# Shaping a minibinder for a PilZ domain protein

The target is a PilZ domain-containing protein from Desulfobulbaceae, and the sequence used here may be just one domain of it.

Target sequence: MIQNEMTDKKTEKCRRSSRRVNKQVKLSISKLQYPMTNVDVNVGYTSNVSETGLCFATDELFKNGAILQLVVELVGWQHYLRTTAAIIDVQTASKPLTAVAEVVWSKKMTDNEEKYAVGVQFKDIYEDDLQAFKKFLRRMLDKKS

The site combines strand residues, including Ile67, Gln69, Val100 and Asp124, with the stretch from Leu32 to Met36. It offers both nonpolar surface and hydrogen-bonding partners. The binder is a helical miniprotein of 71 residues that meets this site mainly through its first helix.

Starting binder: SEEILERLDIALGYLEWVVERRGFRVGVEAVAELLSEALGRPIEPPETEEELEALEEALRARRAELEREAQ

Predicted complex (target, then binder):
């Protein structure tokens, strides 16, 4: 009972400001910091995504306030791009979601395999991409009902 | 001073990303917000690509100045 209640409360609390879809997708992470000459690219996998941010796991700890470029290999969101309604080319059909986000928390994962969970809030997504992404998420959330 | 340099490095890195990406309207507002916080005074978002590039040059000069002062 207590474990179920805590799980329910955690799930509900995580969704209060913005509803989240539990989805594991590969993403690439690049820290934006001067000088940009040697940008290291890290790989991670999301645990959930929402309209305002996402959580992912990776091999690097990021400090709160770090600014990241995220390239998310999300499947299906491309169908909501305006320019693809009638004709879809190969590059548009496989376009990743690119976002700039700020790290709001980061912590070592309990399984202790040098993995870190990272929570971010989006700071910038191109407007047309953002609108398509939001429509995609809302469709996903409607199907969970 | 060290904290200011770290915050300027973040803002400048993002500004370089914005300049390269040409995501002008949205990116410049977020950069101006980060810079206002780092410098402790309001920084207006640039309205043109020329203003954006001039801001980048000025920030690099300011960063170099702060780095020398920390020596």
């Amino acid at each position: 009972m207590i474990q179920n209640e805590m799980t329910d409360k955690k799930t509900e609390k995580c969704r209060r400001s913005s509803r989240r879809v539990n989805k594991q997708v590969k993403l690439s992470i690049s820290k934006l910091q001067y000088p940009m000459t040697n940008v290291d690219v890290n790989v991670g996998y999301t645990s959930n995504v929402s309209e305002t941010g996402l959580c992912f796991a990776t091999d690097e700890l990021f400090k709160n306030g770090a600014i990241l470029q995220l390239v998310v290999e999300l499947v299906g969101w491309q169908h909501y791009l305006r320019t693809t309604a009638a004709i879809i080319d190969v590059q548009t059909a496989s376009k990743p979601l690119t976002a700039v986000a700020e790290v709001v928390w980061s912590k070592k994962m309990t399984d202790n395999e040098e993995k870190y969970a990272v929570g971010v809030q989006f700071k910038d997504i191109y407007e047309d991409d953002l609108q398509a992404f939001k429509k995609f998420l809302r469709r996903m959330l409607d199907k969970k009902s | 001073s060290e904290e200011i340099l770290e915050r300027l490095d973040i803002a400048l890195g993002y500004l370089e990303w914005v300049v390269e990406r040409r995501g002008f309207r949205v990116g410049v507002e977020a950069v101006a917000e980060l810079l206002s916080e780092a410098l402790g005074r309001p920084i207006e978002p640039p309205e043109t690509e020329e203003e954006l590039e001039a801001l980048e040059e000025a920030l690099r000069a300011r960063r170099a100045e702060l780095e020398r002062e920390a020596q």

Nothing here has been tested in the laboratory: all structures and effects on binding are a model's predictions. Each step makes one mutation in the parent sequence, meaning the best binder found so far, and is judged against it.

## 1. Y14P

What happens when Tyr14, in the binder's first helix, becomes proline?

Y14P is predicted to weaken binding, and the parent sequence stays. The tyrosine lies against the target's Leu32, Ile67 and Val100 and hydrogen-bonds to Asp124, whereas the proline variant cannot be placed on the target with confidence. Proline offers much less surface and lacks the backbone NH that a helix relies on, so both packing and helix shape probably suffer.

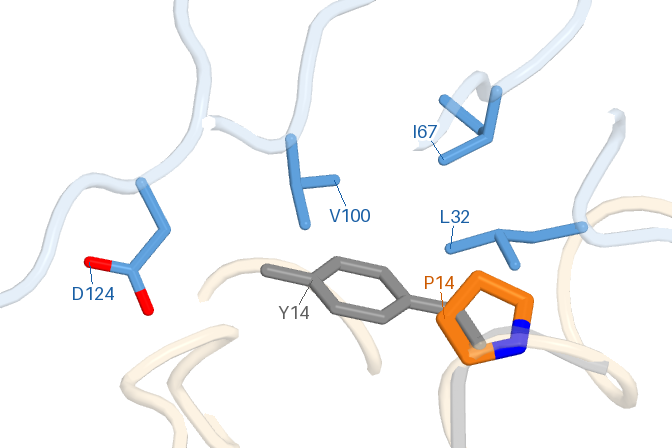
Y14P is shown with the old side chain in gray, the new one in orange, and target residues Leu32, Ile67, Val100 and Asp124 in blue. The close-ups each come from a single predicted structure, whose polar contacts are dashed; the discussion ignores those that don't recur across predictions.

## 2. L34R

How does arginine fare in place of Leu34, in the binder's second helix?

The result is a predicted loss, so L34R is dropped. Leucine rests against the target's Ile67, and with arginine no reliable bound arrangement emerges. A charged group is costly to shield from water, which may make it a poor neighbor for this nonpolar side chain.

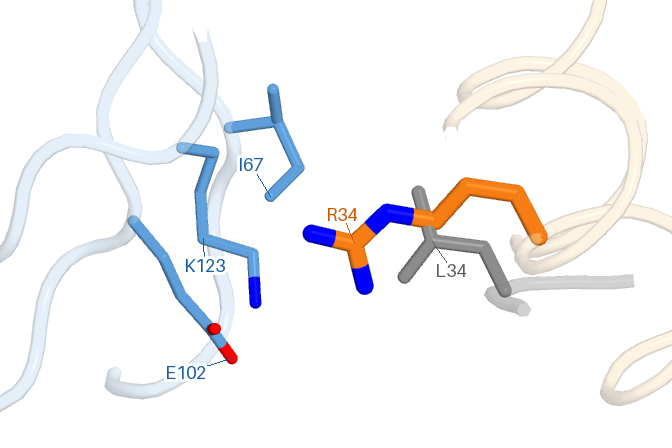
L34R is shown near target residues Ile67, Glu102 and Lys123.

## 3. R22P

What does proline do at Arg22, in the loop after the binder's first helix?

R22P is predicted to strengthen binding and joins the parent sequence. Neither residue makes a lasting contact with the target, and the binder's Tyr14 loses its hydrogen bond to the target's Asp124, so the contacts do not explain the gain. Proline restricts backbone motion and might hold the loop in a useful shape.

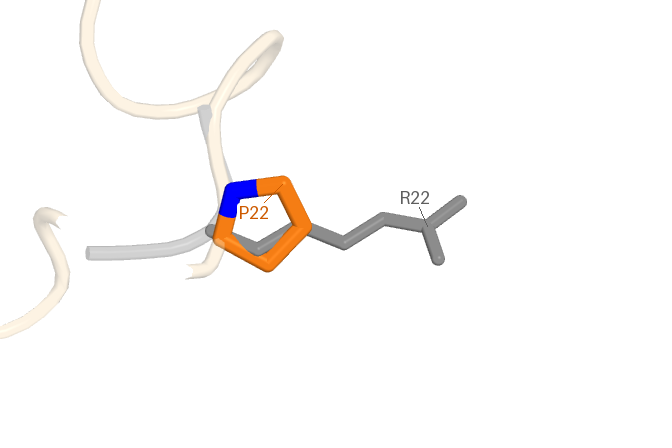
R22P is shown with no target residue close enough to draw.

## 4. Y14K

What follows from putting lysine at binder position 14?

Y14K brings a large predicted loss and is discarded. Tyrosine covers the target's Leu32, Ile67 and Val100, while the lysine variant has no dependable placement. A thin, flexible chain ending in a charge is probably a poor substitute for a broad ring on this hydrophobic patch, even with the target's acidic Asp124 nearby.

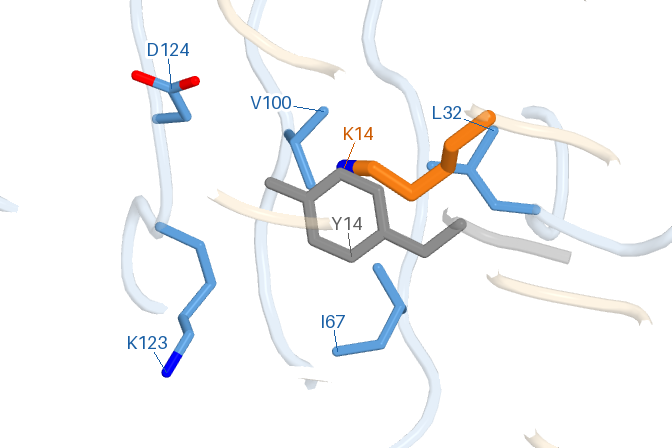
Y14K is shown among target residues Leu32, Ile67, Val100, Lys123 and Asp124.

## 5. D9E

What is the effect of lengthening Asp9, in the binder's first helix, to glutamate?

Binding is predicted to weaken, and Asp9 stays. Both residues form a backbone-to-backbone hydrogen bond with the target's Tyr34, but only aspartate also nestles against that residue. Since the charge is unchanged, the extra length seems to be what fits less well where the two backbones meet.

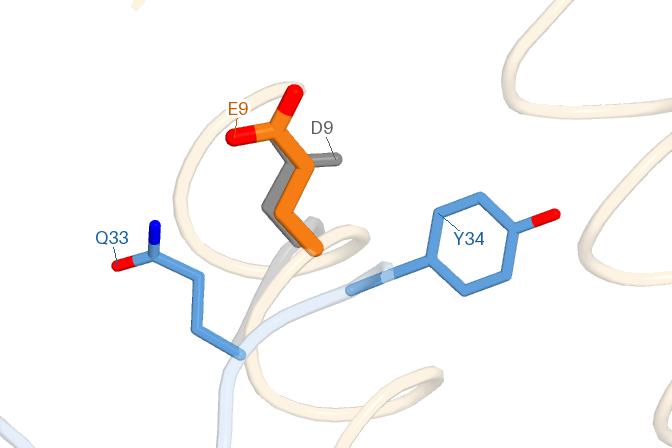
D9E is shown beside target residues Gln33 and Tyr34.

## 6. Y14N

How does the binder respond to asparagine in place of Tyr14?

The predicted loss is large, so the parent sequence keeps tyrosine. Its ring contacts the target's Leu32, Ile67 and Val100, but with asparagine the model cannot settle on a complex. A short, polar amide likely leaves the patch uncovered, and these hydrocarbon side chains offer it no hydrogen bonds in return.

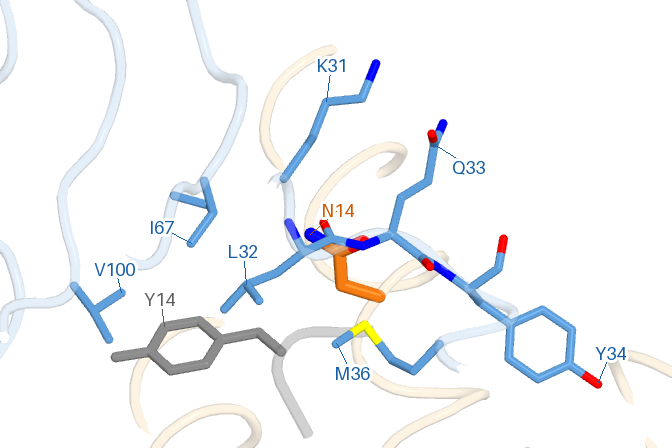
The Y14N variant is laid onto the earlier design's pose, near target residues including Leu32, Tyr34, Ile67 and Val100.

## 7. G13N

What happens when Gly13, in the binder's first helix, becomes asparagine?

G13N is predicted to weaken binding sharply and is set aside. Glycine only grazes the target's Leu32, Gln33, Tyr34 and Met36, and the asparagine variant yields no trustworthy bound structure. Light contact need not mean spare room. The helix probably passes so close to the target here that an added side chain gets in the way.

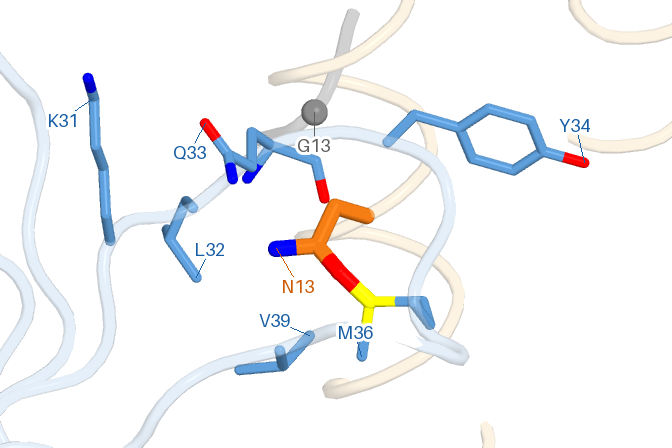
G13N is shown facing target residues including Leu32, Gln33, Tyr34 and Met36.

## 8. Y14T

Where does threonine at binder position 14 leave the design?

Y14T gives a predicted loss and is not kept. Threonine still touches the target's Leu32 but no longer reaches Ile67 or Val100. The binder's Trp17 picks up a contact with the target's Thr98, which apparently does not compensate. A small side chain seems able to cover only one edge of the patch that the ring spans.

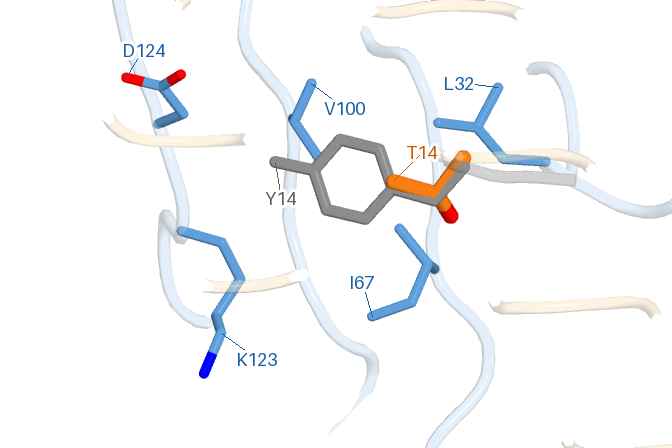
Y14T is shown with target residues Leu32, Ile67, Val100, Lys123 and Asp124.

## 9. I10S

What comes of exchanging Ile10, in the binder's first helix, for serine?

Predicted binding is essentially unchanged, so the parent sequence stands. Serine touches the target's Ile67, as isoleucine does. Elsewhere, the binder's Tyr14 regains its hydrogen bond to the target's Asp124, and the binder's Leu34 meets the target's Lys123. Position 10 does not appear to need a bulky hydrophobic group, and the added contacts bring no net benefit.

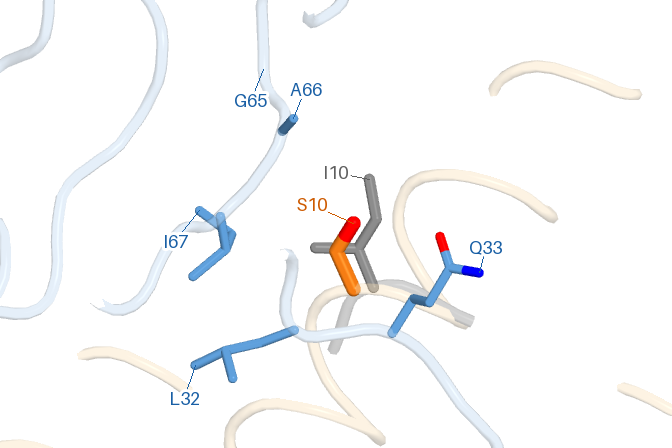
I10S is shown near target residues Leu32, Gln33, Gly65, Ala66 and Ile67.

## 10. F24I

How does isoleucine compare with Phe24, in the loop between the binder's first two helices?

F24I is predicted to weaken binding, and phenylalanine remains. Its ring lies against the target's Thr98, Asp124, Ile125 and Tyr126, of which isoleucine retains only Tyr126. The loss comes despite the return of the hydrogen bond from binder Tyr14 to target Asp124. Both side chains are hydrophobic, so the reach and flat shape of the ring are probably what count.

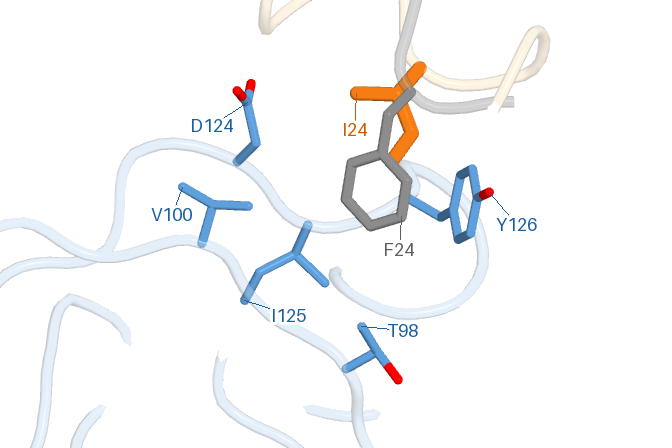
F24I is shown against target residues Thr98, Val100, Asp124, Ile125 and Tyr126.

## 11. D9Y

What does tyrosine do in place of the binder's Asp9?

A large predicted loss rules out D9Y. Aspartate sits against the target's Tyr34 and shares a backbone hydrogen bond with it, whereas the tyrosine variant has no convincing position on the target. Together with D9E, this suggests that longer or bulkier side chains disturb the close approach of the backbones.

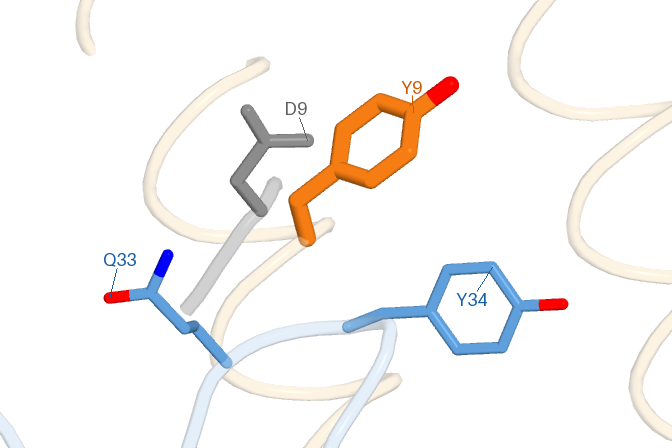
D9Y is shown next to target residues Gln33 and Tyr34.

## 12. Y14W

What is the effect of tryptophan at binder position 14?

Y14W delivers a predicted gain and is carried forward. Tryptophan keeps tyrosine's contacts with the target's Leu32, Ile67 and Val100 and extends to Lys123. The binder's Arg7 also forms a hydrogen bond to the backbone of the target's Gly65, and the binder's Phe24 now reaches the target's Val100. The larger ring system likely covers the patch more fully, consistent with the predicted losses for all the nonaromatic replacements.

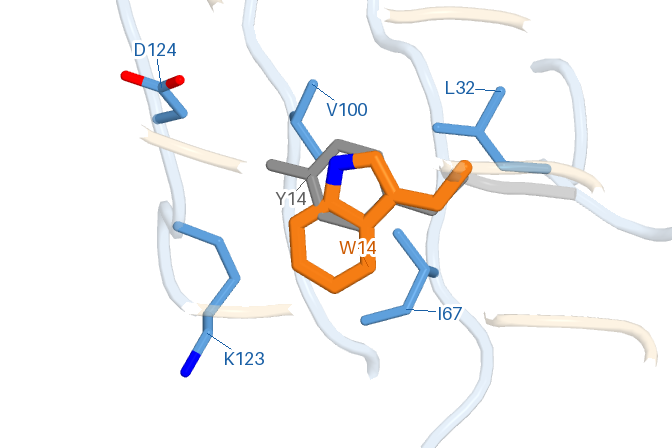
Y14W is shown among target residues Leu32, Ile67, Val100, Lys123 and Asp124.

## 13. L34Q

What happens when the binder's Leu34 becomes glutamine?

The mutation is predicted to weaken binding and is left behind. In this parent sequence leucine has no persistent target contact, and glutamine only brushes the target's Ile67. The hydrogen bond from binder Arg7 to the backbone of target Gly65 disappears. Since arginine also gives a predicted loss here, a nonpolar side chain may help to support the binder's helices, beyond any direct contact.

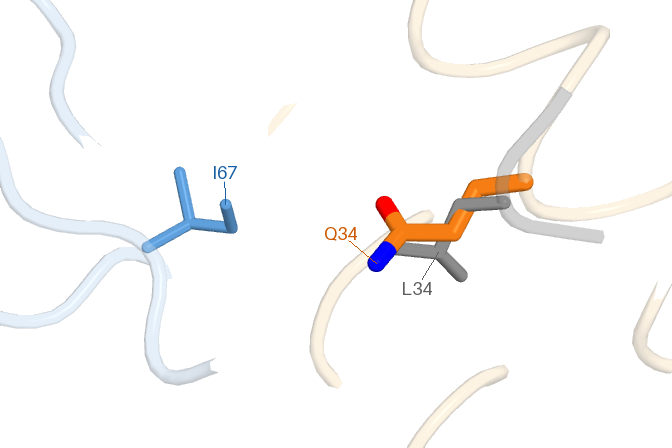
L34Q is shown near the target's Ile67.

## 14. I10T

How does threonine fare in place of the binder's Ile10?

Binding is predicted to strengthen, and I10T enters the parent sequence. Threonine preserves the contact with the target's Ile67. Meanwhile, binder Asp9 no longer rests against target Tyr34, nor binder Phe24 against target Val100, so the contacts offer no clear reason for the gain. Threonine is branched like isoleucine but smaller and partly polar, a balance that may suit a position where serine is tolerated.

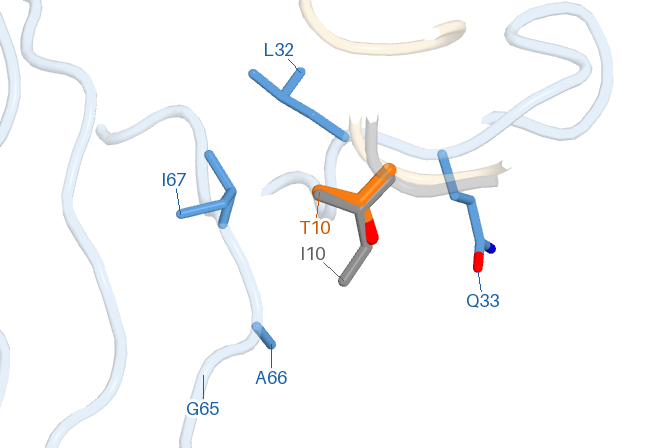
I10T is shown beside target residues Leu32, Gln33, Gly65, Ala66 and Ile67.

## 15. V18I

What follows from changing Val18, in the binder's first helix, to isoleucine?

V18I yields a predicted gain and is retained. Neither side chain consistently touches the target, but the neighboring binder residue Trp17 gains a contact with the target's Thr98. The extra carbon may improve packing within the binder and adjust how that ring is presented. This is tentative, since the same contact accompanies a predicted loss with Y14T.

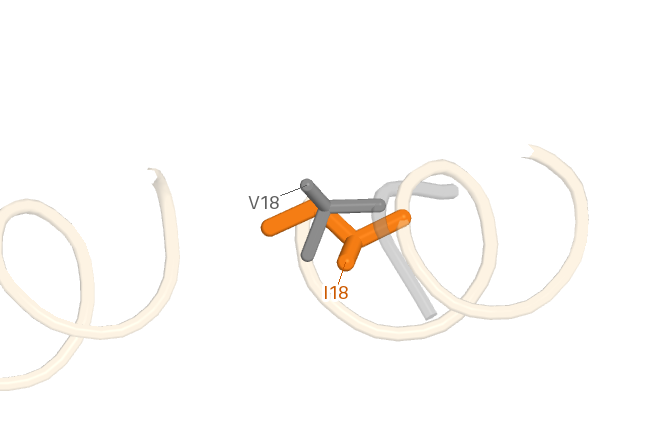
V18I is shown with no target residue within drawing range.

## 16. L34Q

What does L34Q do now that the parent sequence includes Thr10 and Ile18?

Here the predicted loss is large, and leucine stays. Both side chains only skim the target's Ile67, and binder Arg7 again loses its hydrogen bond to the backbone of target Gly65. With direct contact so similar, the polar amide probably acts indirectly, perhaps by unsettling the binder's helices. The size of a mutation's predicted effect can depend on the surrounding sequence.

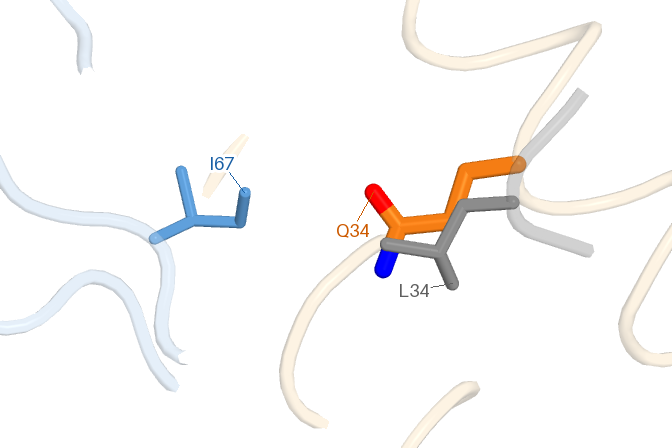
L34Q is shown in the updated binder, alongside the target's Ile67.

## 17. I4E

What is the effect of glutamate at Ile4, near the start of the binder's first helix?

I4E is predicted to weaken binding greatly and is rejected. Neither residue holds a contact with the target, yet the interface shifts. Binder Asp9 gains a contact with target Gln33, but binder Glu16 leaves target Met36, and binder Trp17 loses both its contact with target Leu32 and its hydrogen bond to target Gln69. Isoleucine may help hold the fold together, so that a charge here displaces the binding helix.

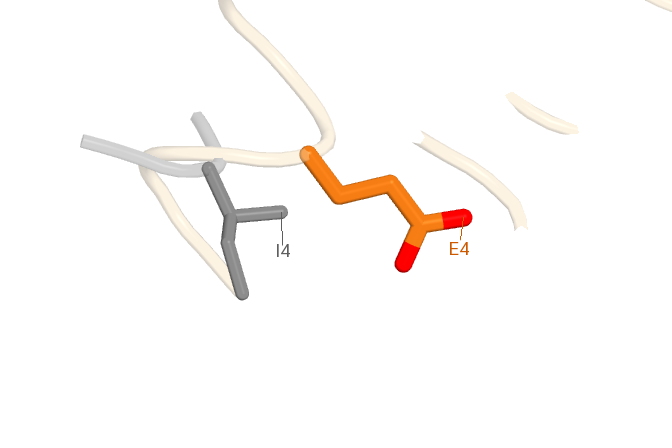
I4E is shown with no target residue near enough to appear.

## What this target wants from a binder

The best design combines R22P, Y14W, I10T and V18I. It is predicted to bind far more strongly than the starting binder, and its interface is modelled with confidence.

Final binder: SEEILERLDTALGWLEWIVERPGFRVGVEAVAELLSEALGRPIEPPETEEELEALEEALRARRAELEREAQ

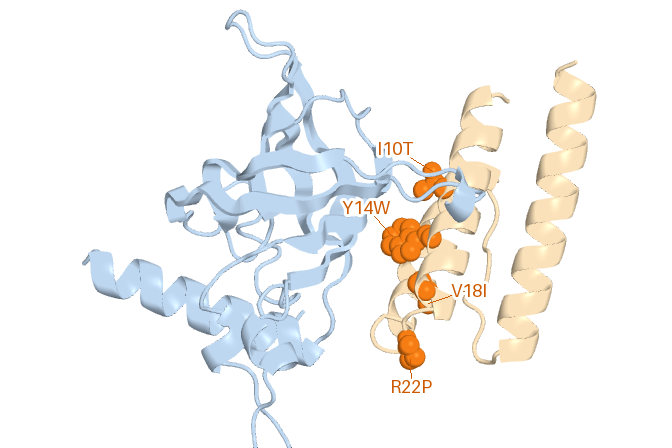
The whole final complex is shown with the target in pale blue, the binder in pale orange, and side chains that differ from the start as orange spheres.

The predictions favor broad aromatic side chains over the target's nonpolar surface. Binder Trp14 covers the target's Leu32, Ile67, Val100 and Lys123, while binder Phe24 spans Thr98, Val100 and Asp124 through Tyr126. Binder Trp17, never itself varied, contacts the target's Leu32, Thr98 and Val100 and hydrogen-bonds to Gln69.

Along the target's Tyr34 loop, the predictions favor a close fit, with glycine at binder position 13 and a short aspartate at 9, whose backbone bonds to that of Tyr34. The binder's Leu12, Glu16 and Arg63 also meet this tyrosine, and Glu16 touches the target's Met36 and hydrogen-bonds to its backbone. Threonine is preferred at binder position 10, beside the target's Ile67, and binder Arg7 bonds to the backbone of the target's Gly65.

Binder positions with little or no target contact matter too: the predictions favor nonpolar Ile4, Ile18 and Leu34, and proline at loop position 22. They argue against small or charged side chains at 14, added bulk at 9 or 13, loss of the ring at 24, a negative charge at 4, and polar or charged replacements at 34.